# Edits to a minibinder against a cyanobacterial FMN-binding protein

The target was the pyridoxamine 5'-phosphate oxidase-related FMN-binding protein from Cyanophyceae.

Target sequence: MRILSPHKVAYLDLTGSGNETSAHLQENGRITFMFCAFTEPARILRLYGQGHVILPSYPDWDSVYSVFPPLPGTRQIIVADIEIVQSSCGFGVPLYEYQGQRQTLVNWAAKKGEQGVREYQQQKNSISIDGLPTPLGQLSDG

Starting minibinder: MTVAEAFERLADADVDELEELEVRDVPDPDDPDDAVTMGWLRFKDGVQFGFVASPDPEKAWQAMLRLFEELQ

In silico complex, binder last:
């Protein structure tokens, strides 16, 4: 996702995803972006606007696509002109407290165990495809 | 209000430091012919947002609730 100008956002739509949004934008242009904070303080941001599709054959494709990292398989760009910005931090919206990487990483690491994580890293991340040692492979003795 | 001002005022987030961690399309379980864009954003100051994009604000809300269930 990129902020193109003060009231304009865009995102890349990749090949193989559903394409209902492009059809709906063609009919009435309505699009809503909803953001929920995973970190304190818990907040919701809604952006309401009118969206349209840019295809690779369109004259403005190159100028809009240039603000993104190139991604193979990009089908289209969804661009939205934002008309209304609304924030909410409470009523009718579940609060989600971000517990930090420690619990997510600890749960994953606990299931694998310390030795299992090191074996995974050594097996998958220690040597490049052309046989050169990686920085991680050199640090695996720690 | 601009989009940048909205993020800065509402989330203490510097939009010049926006990083996209993951974006994927997820089929809507209540409408299997539709898909909702879902993703994670991170700012360099450590603020993180889940987001959804949909032509329907009610569908966007329902998709966000399912994102919360997946994170638990």
């Amino acid at each position: 996702m990129r902020i193109l100008s003060p009231h304009k956002v865009a995102y890349l739509d990749l090949t193989g995803s559903g394409n209902e949004t492009s059809a709906h934008l063609q009919e009435n242009g309505r699009i809503t972006f909803m953001f929920c904070a995973f970190t304190e303080p818990a907040r919701i941001l809604r952006l309401y606007g009118q969206g349209h599709v840019i295809l690779p054959s369109y004259p403005d494709w190159d100028s809009v696509y240039s603000v993104f990292p190139p991604l193979p398989g990009t089908r289209q760009i969804i661009v939205a002109d934002i008309e209304i910005v609304q924030s909410s931090c409470g009523f009718g919206v579940p609060l989600y407290e971000y517990q930090g990487q420690r619990q997510t990483l600890v749960n994953w690491a606990a299931k694998k165990g310390e030795q299992g994580v090191r074996e995974y890293q050594q097996q998958k991340n220690s040597i490049s495809i052309d046989g050169l040692p990686t920085p991680l492979g050199q640090l695996s003795d720690g | 209000m601009t989009v940048a001002e909205a993020f800065e005022r509402l989330a203490d987030a510097d939009v010049d430091e926006l990083e996209e961690l993951e974006v994927r399309d997820v089929p809507d379980p209540d409408d299997p012919d539709d898909a909702v864009t879902m993703g994670w954003l991170r700012f360099k100051d450590g603020v993180q947002f889940g987001f959804v994009a949909s032509p329907d604000p009610e569908k966007a809300w329902q998709a966000m609730l399912r994102l919360f269930e997946e994170l638990q």

All structures and effects on binding were computed with a model rather than measured.

(1) L10R + W61Y + M64V was predicted to bind far worse than the starting design, which served as the first template. In the template, binder L10 lay against target L45 and S87, while binder W61 and M64, in the second helix, covered target M34 and C36. The mutant could not be placed reliably on the target. Added charge or reduced bulk at these nonpolar contacts may have been responsible.

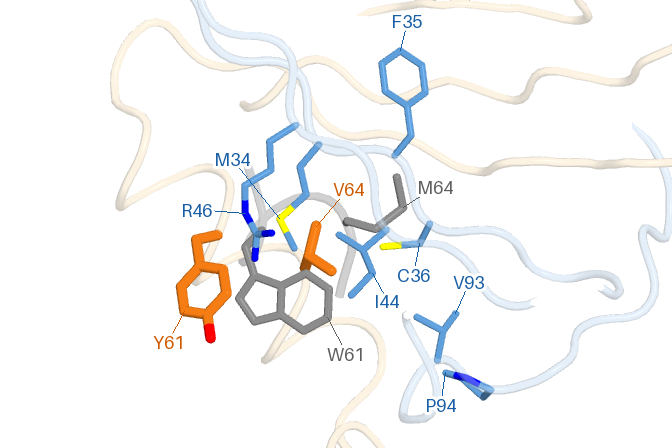
W61Y and M64V near target M34 and C36, with old side chains in gray, new ones in orange and target residues in blue. These views use one predicted model apiece and draw its polar contacts as dashes; a bond that most other predictions lack is treated as absent in the text.

(2) D34E + F49Q + Q72A was computed to be strongly unfavorable, leaving the binding mode uncertain. Binder loop residues D34 and Q72 had only grazed the target, whereas F49, on the binder's third strand, had rested on target F35, C36 and A37. Exchanging that ring for a polar amide was the likeliest cause.

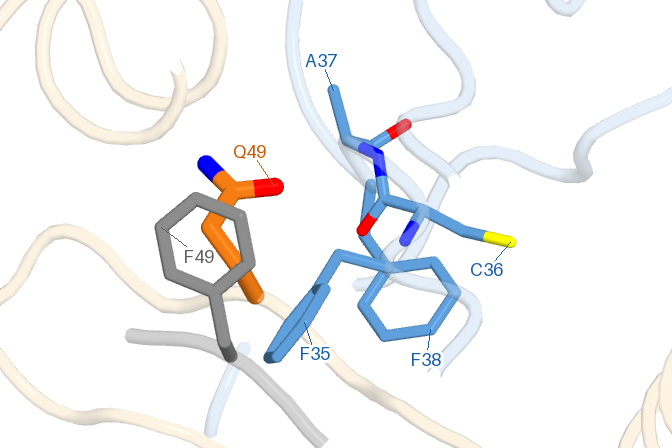
F49Q beside target F35, C36 and A37.

(3) With L18E + T37W + F49R, the modelled interaction became much weaker, and no dependable complex emerged. Binder L18 had brushed target M1, and binder T37 had contacted target Y11. Arginine probably suited the nonpolar site of binder F49 poorly, although the bulky tryptophan or the new glutamate could also have interfered.

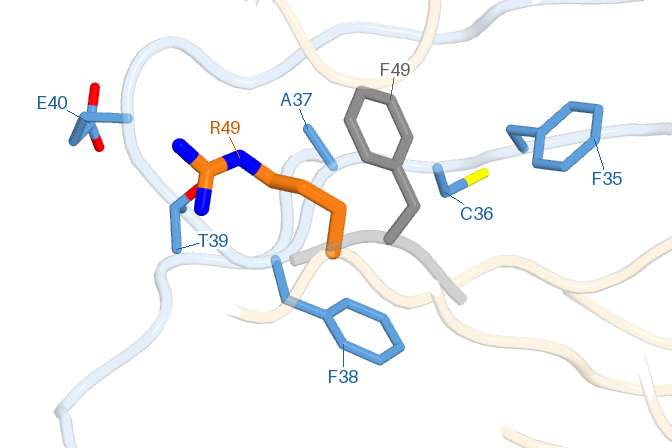
F49R near target F35, C36 and A37, with the mutant overlaid on the template's pose.

(4) M1F + R9M + F49D was far inferior by the score and gave no reliable geometry. Binder M1 had made a backbone hydrogen bond to target H7, and binder R9 had no consistent partner. Amide, basic and acidic replacements of binder F49 had now all accompanied large losses, suggesting a need for hydrophobic packing there, though none was tested alone.

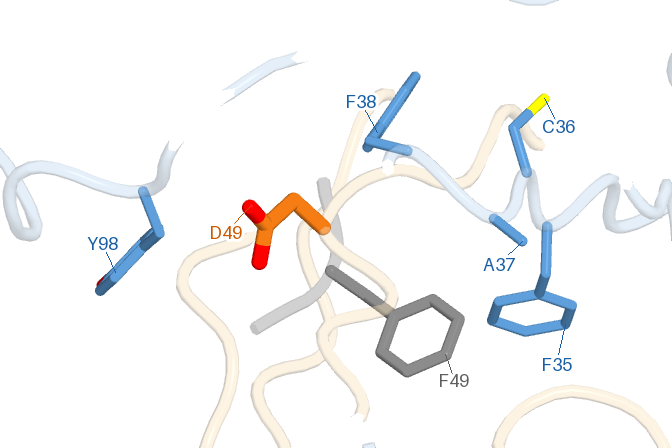
F49D beside target F35, C36, A37 and F38.

(5) L10Q + F49R + F68Y was predicted to weaken binding greatly. Each edit made a hydrophobic contact residue more polar, including binder F68, which had nestled among target C36, F38, P94 and Y96. The new contacts could not be established, and the presence of F49R left it open whether the other edits were tolerable.

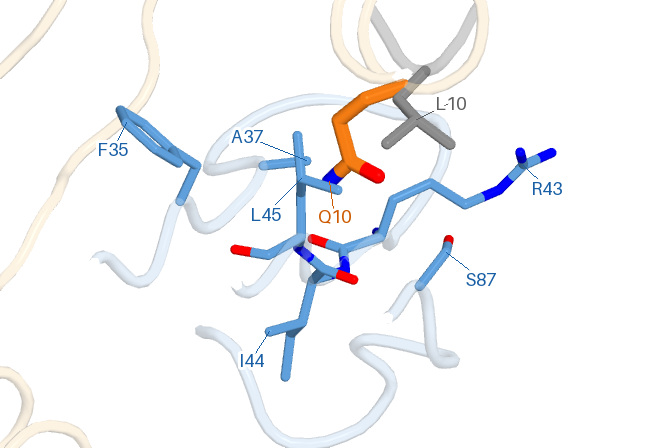
L10Q near target R43, L45 and S87.

(6) M1V + S54W + W61Y was predicted to bind much worse, with no well-defined placement. Binder S54 had paired backbone to backbone with target T32, extending the strand pairing made by binder Q48, G50 and V52. Tryptophan may have crowded this junction, or tyrosine may have covered target M34 less well than the larger indole ring.

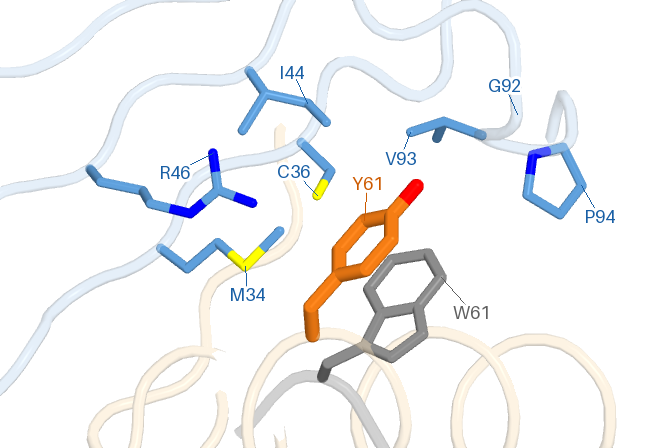
W61Y near target M34, C36 and R46.

(7) F51E + W61V was computed to be highly unfavorable, and the complex was unresolved. The mutant lacked two aromatic rings, one that had met target M1 and F35 and another that had met target M34. Burying a carboxylate is costly and valine has little reach, so either edit could account for the loss.

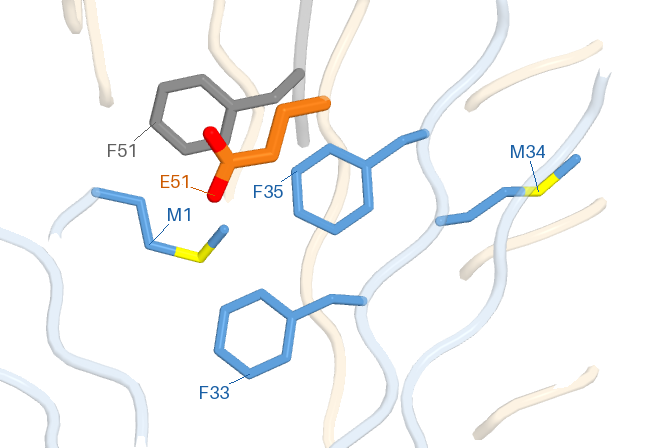
F51E beside target M1, F33 and F35.

(8) The modelled interaction was far weaker with D25S + G46H. Binder D25 had sat near the like charge of target D13, and binder G46 had scarcely reached target T39. These contacts did not explain the result, and the mutant's own could not be determined. Losing glycine's flexibility may have strained the binder's backbone.

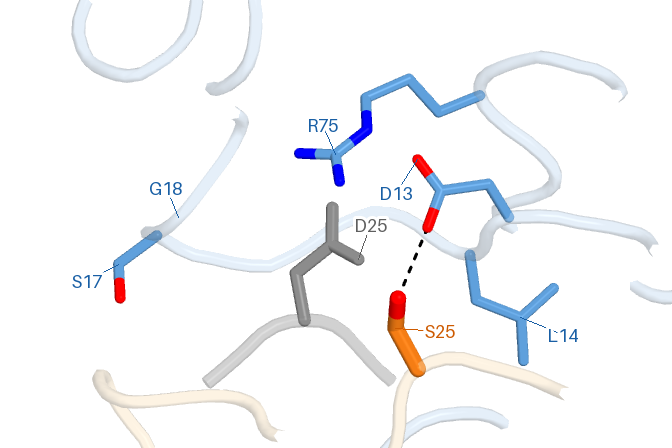
D25S near target D13, G18 and R75.

(9) E20P + Q72Y was markedly inferior by the score and yielded no trustworthy arrangement. E20, on the binder's first strand, had hydrogen-bonded to the backbone of target M1, while binder Q72 only skimmed target Y96. Proline cannot supply that side-chain bond and tends to disrupt strands, making it the more plausible cause.

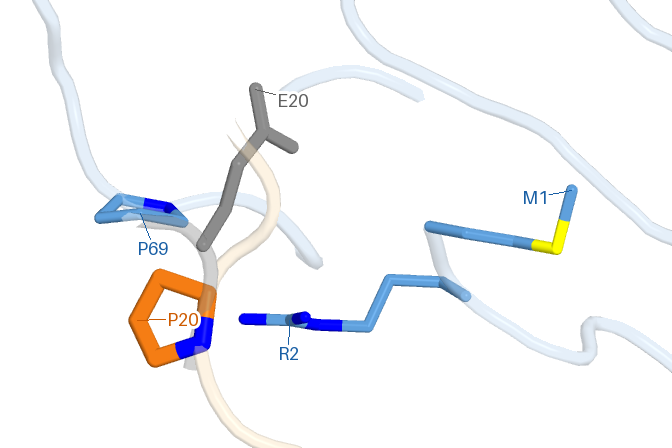
E20P beside target M1 and R2.

(10) V15P + D25E was predicted to strengthen binding, and this mutant became the template. Where binder D25 had faced the like charge of target D13, the longer E25 hydrogen-bonded to target T21 and to the backbones of target N19 and E20. Binder P15 kept little of valine's contact with target I3, which binder F7 now met. Glutamate's extra reach was the likely benefit, although it was not isolated.

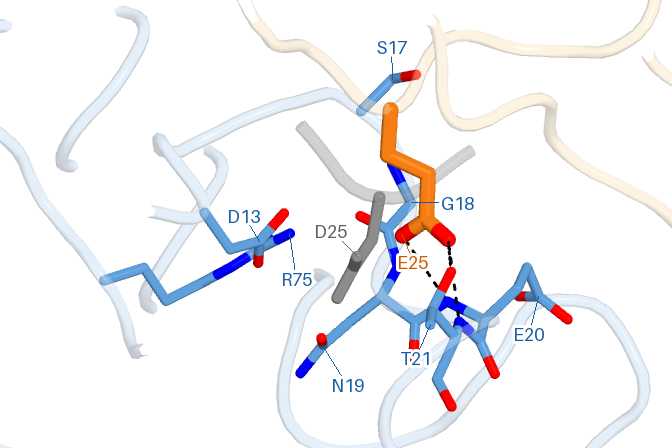
D25E among target D13, N19, E20 and T21.

(11) A6N + L10I was predicted to bind far worse than the new template, and its position on the target was uncertain. Both original residues, in the binder's first helix, had leaned on target L45. Polar asparagine and beta-branched isoleucine may have fitted that surface poorly, and both favor helices less than the residues they replaced.

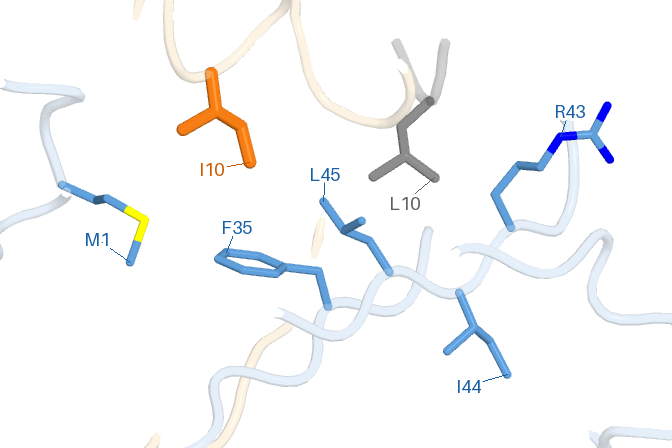
L10I near target R43 and L45, with the mutant overlaid on the template's pose.

(12) P27F + L41A was computed to be unfavorable. Binder F27 made fuller contact with target S17 than proline had, but A41, on the binder's second strand, no longer reached target F35. Other contacts came and went, including the loss of that between binder F51 and target F33. Thinner hydrophobic packing apparently outweighed the gains.

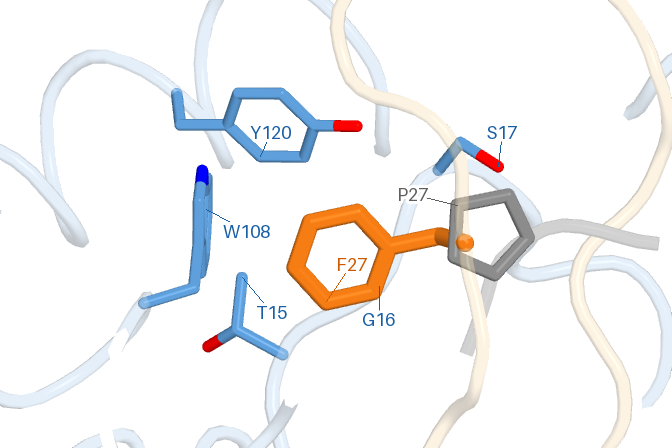
P27F near target G16 and S17, with the template binder overlaid on the mutant's pose.

(13) E20Q + A35P + F51L was predicted to weaken binding sharply. Binder Q20 kept the hydrogen bond to the backbone of target M1 and added one to that of target L12, while binder L51 still met target F33 and F35. However, neither packed against target M1 any longer, which may have mattered. Binder P35 retained contact with target E20 but could have distorted its own strand.

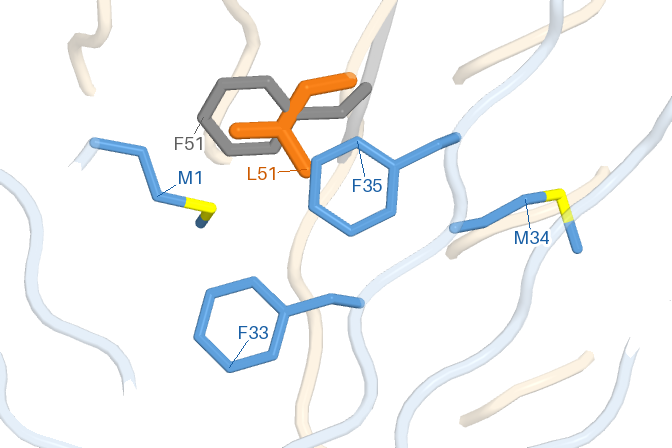
F51L beside target M1, F33 and F35.

(14) F7V + P55L + L71I made the modelled interaction much weaker and left no credible docking arrangement. Binder F7 had spanned target I3, F35 and L45, a patch that valine was probably too small to fill. Replacing binder P55 may also have loosened a loop whose backbone bonded to target R30. Binder L71 had no stable contact to lose.

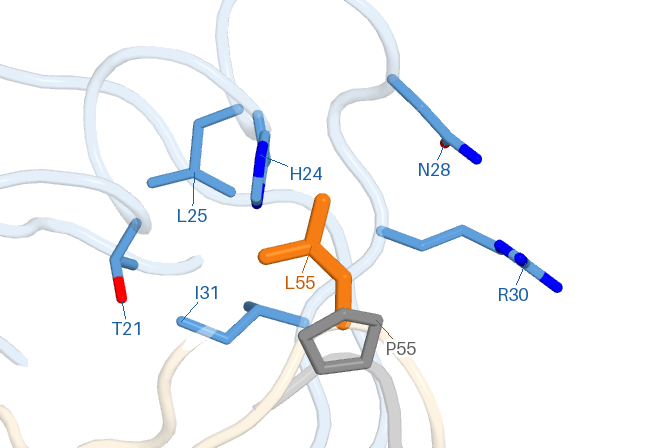
P55L near target H24, R30 and I31.

(15) L10Y + E22K + P27M was far inferior by the score. Binder Y10 met target L45, V85 and S87 and made a backbone hydrogen bond to target R43. Binder K22 reached target Q101, and M27 gave up only a marginal contact with target S17. The contacts did not readily explain so large a loss, although binder E25 now lay near the like charge of target E20.

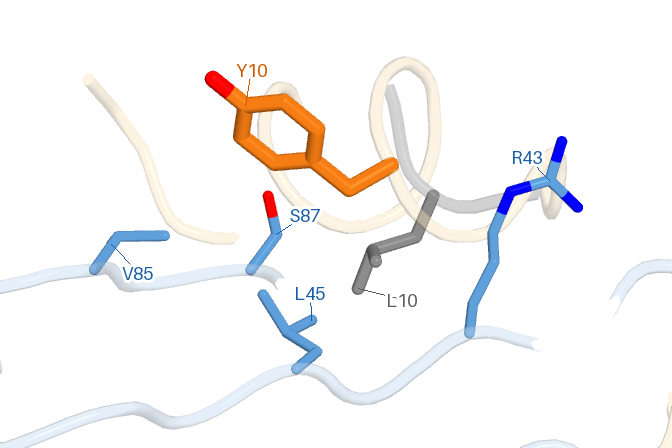
L10Y near target R43, L45, V85 and S87, with the template binder overlaid on the mutant's pose.

(16) E25N + L41S was predicted to bind much worse. The shorter, neutral binder N25 lost glutamate's hydrogen bonds to target N19, E20 and T21, and binder S41 lost leucine's contact with target F35. This agreed with mutants 10 and 12 in suggesting that side-chain reach mattered at both positions.

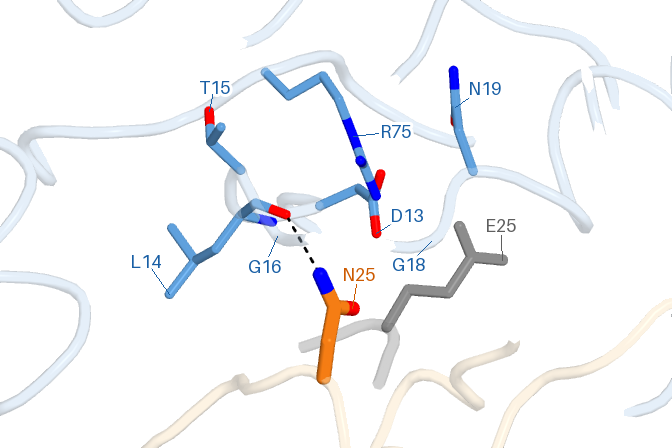
E25N near target D13, G18, N19 and R75.

(17) E22Q + A35S + V47R was computed to be favorable, and all three edits entered the template. Binder V47 had hardly met target T39, whereas R47 hydrogen-bonded to its side chain and to the backbones of target T39, E40 and P41. Arginine's length and multiple donors suit such a run of loop carbonyls. Binder S35 added a hydrogen bond to target E20, and binder Q22 settled against target L14, so any of the edits may have contributed.

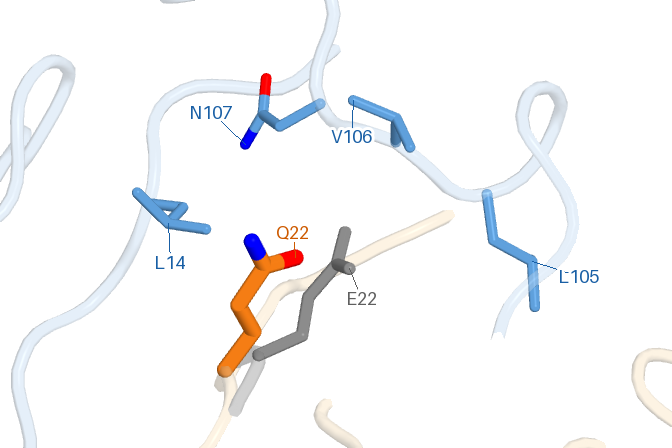
E22Q beside target L14 and L105.

(18) K59R + W61E was predicted to weaken binding greatly, and the template was retained. Binder position 59 had no persistent target contact before or after. Binder E61 still touched target M34 and formed a salt bridge with target R46, but lost tryptophan's contacts with target C36 and F38. The ion pair seemed a poor substitute for broad nonpolar coverage.

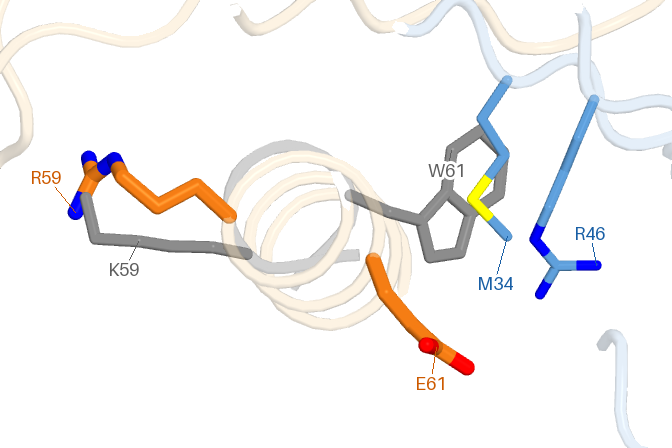
W61E and K59R with target M34 and R46, the template binder overlaid on the mutant's pose.

The best design was mutant 17, carrying V15P + E22Q + D25E + A35S + V47R. It was predicted to bind far better than the starting design, with a confidently modelled interface.

Final sequence: MTVAEAFERLADADPDELEELQVREVPDPDDPDDSVTMGWLRFKDGRQFGFVASPDPEKAWQAMLRLFEELQ

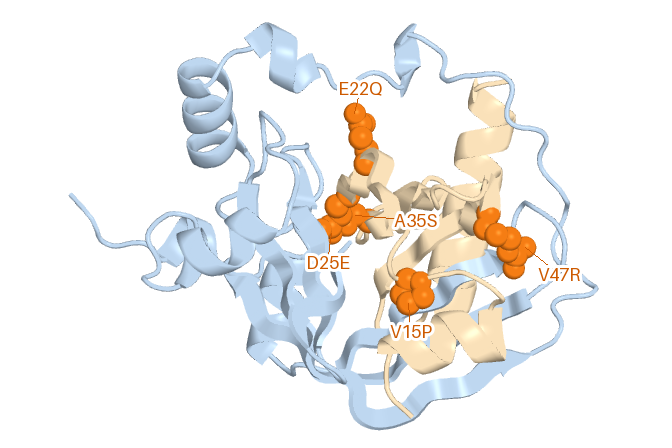
The final complex, with the target in pale blue, the binder in pale orange and side chains that differ from the start as orange spheres.

Because edits always came in groups, preferences at single positions remain inferences. The predictions favored a binder strand, residues 48 to 54, paired with the backbone of target T32 to F38 and flanked by large hydrophobic side chains. These were binder F7, L41, F49 and F51 around target F35, binder W61 over target M34, C36 and F38, and binder L10 on target L45. Around this core, they favored polar groups able to reach hydrogen-bond partners: glutamate at binder 25 for target N19 to T21, serine at binder 35 for target E20, and arginine at binder 47 for target T39 to P41. They disfavored mutants with polar or charged residues at binder 49, smaller side chains at binder 7, 25, 41, 51 or 61, proline at binder strand positions 20 or 35, or any tested replacement of binder L10.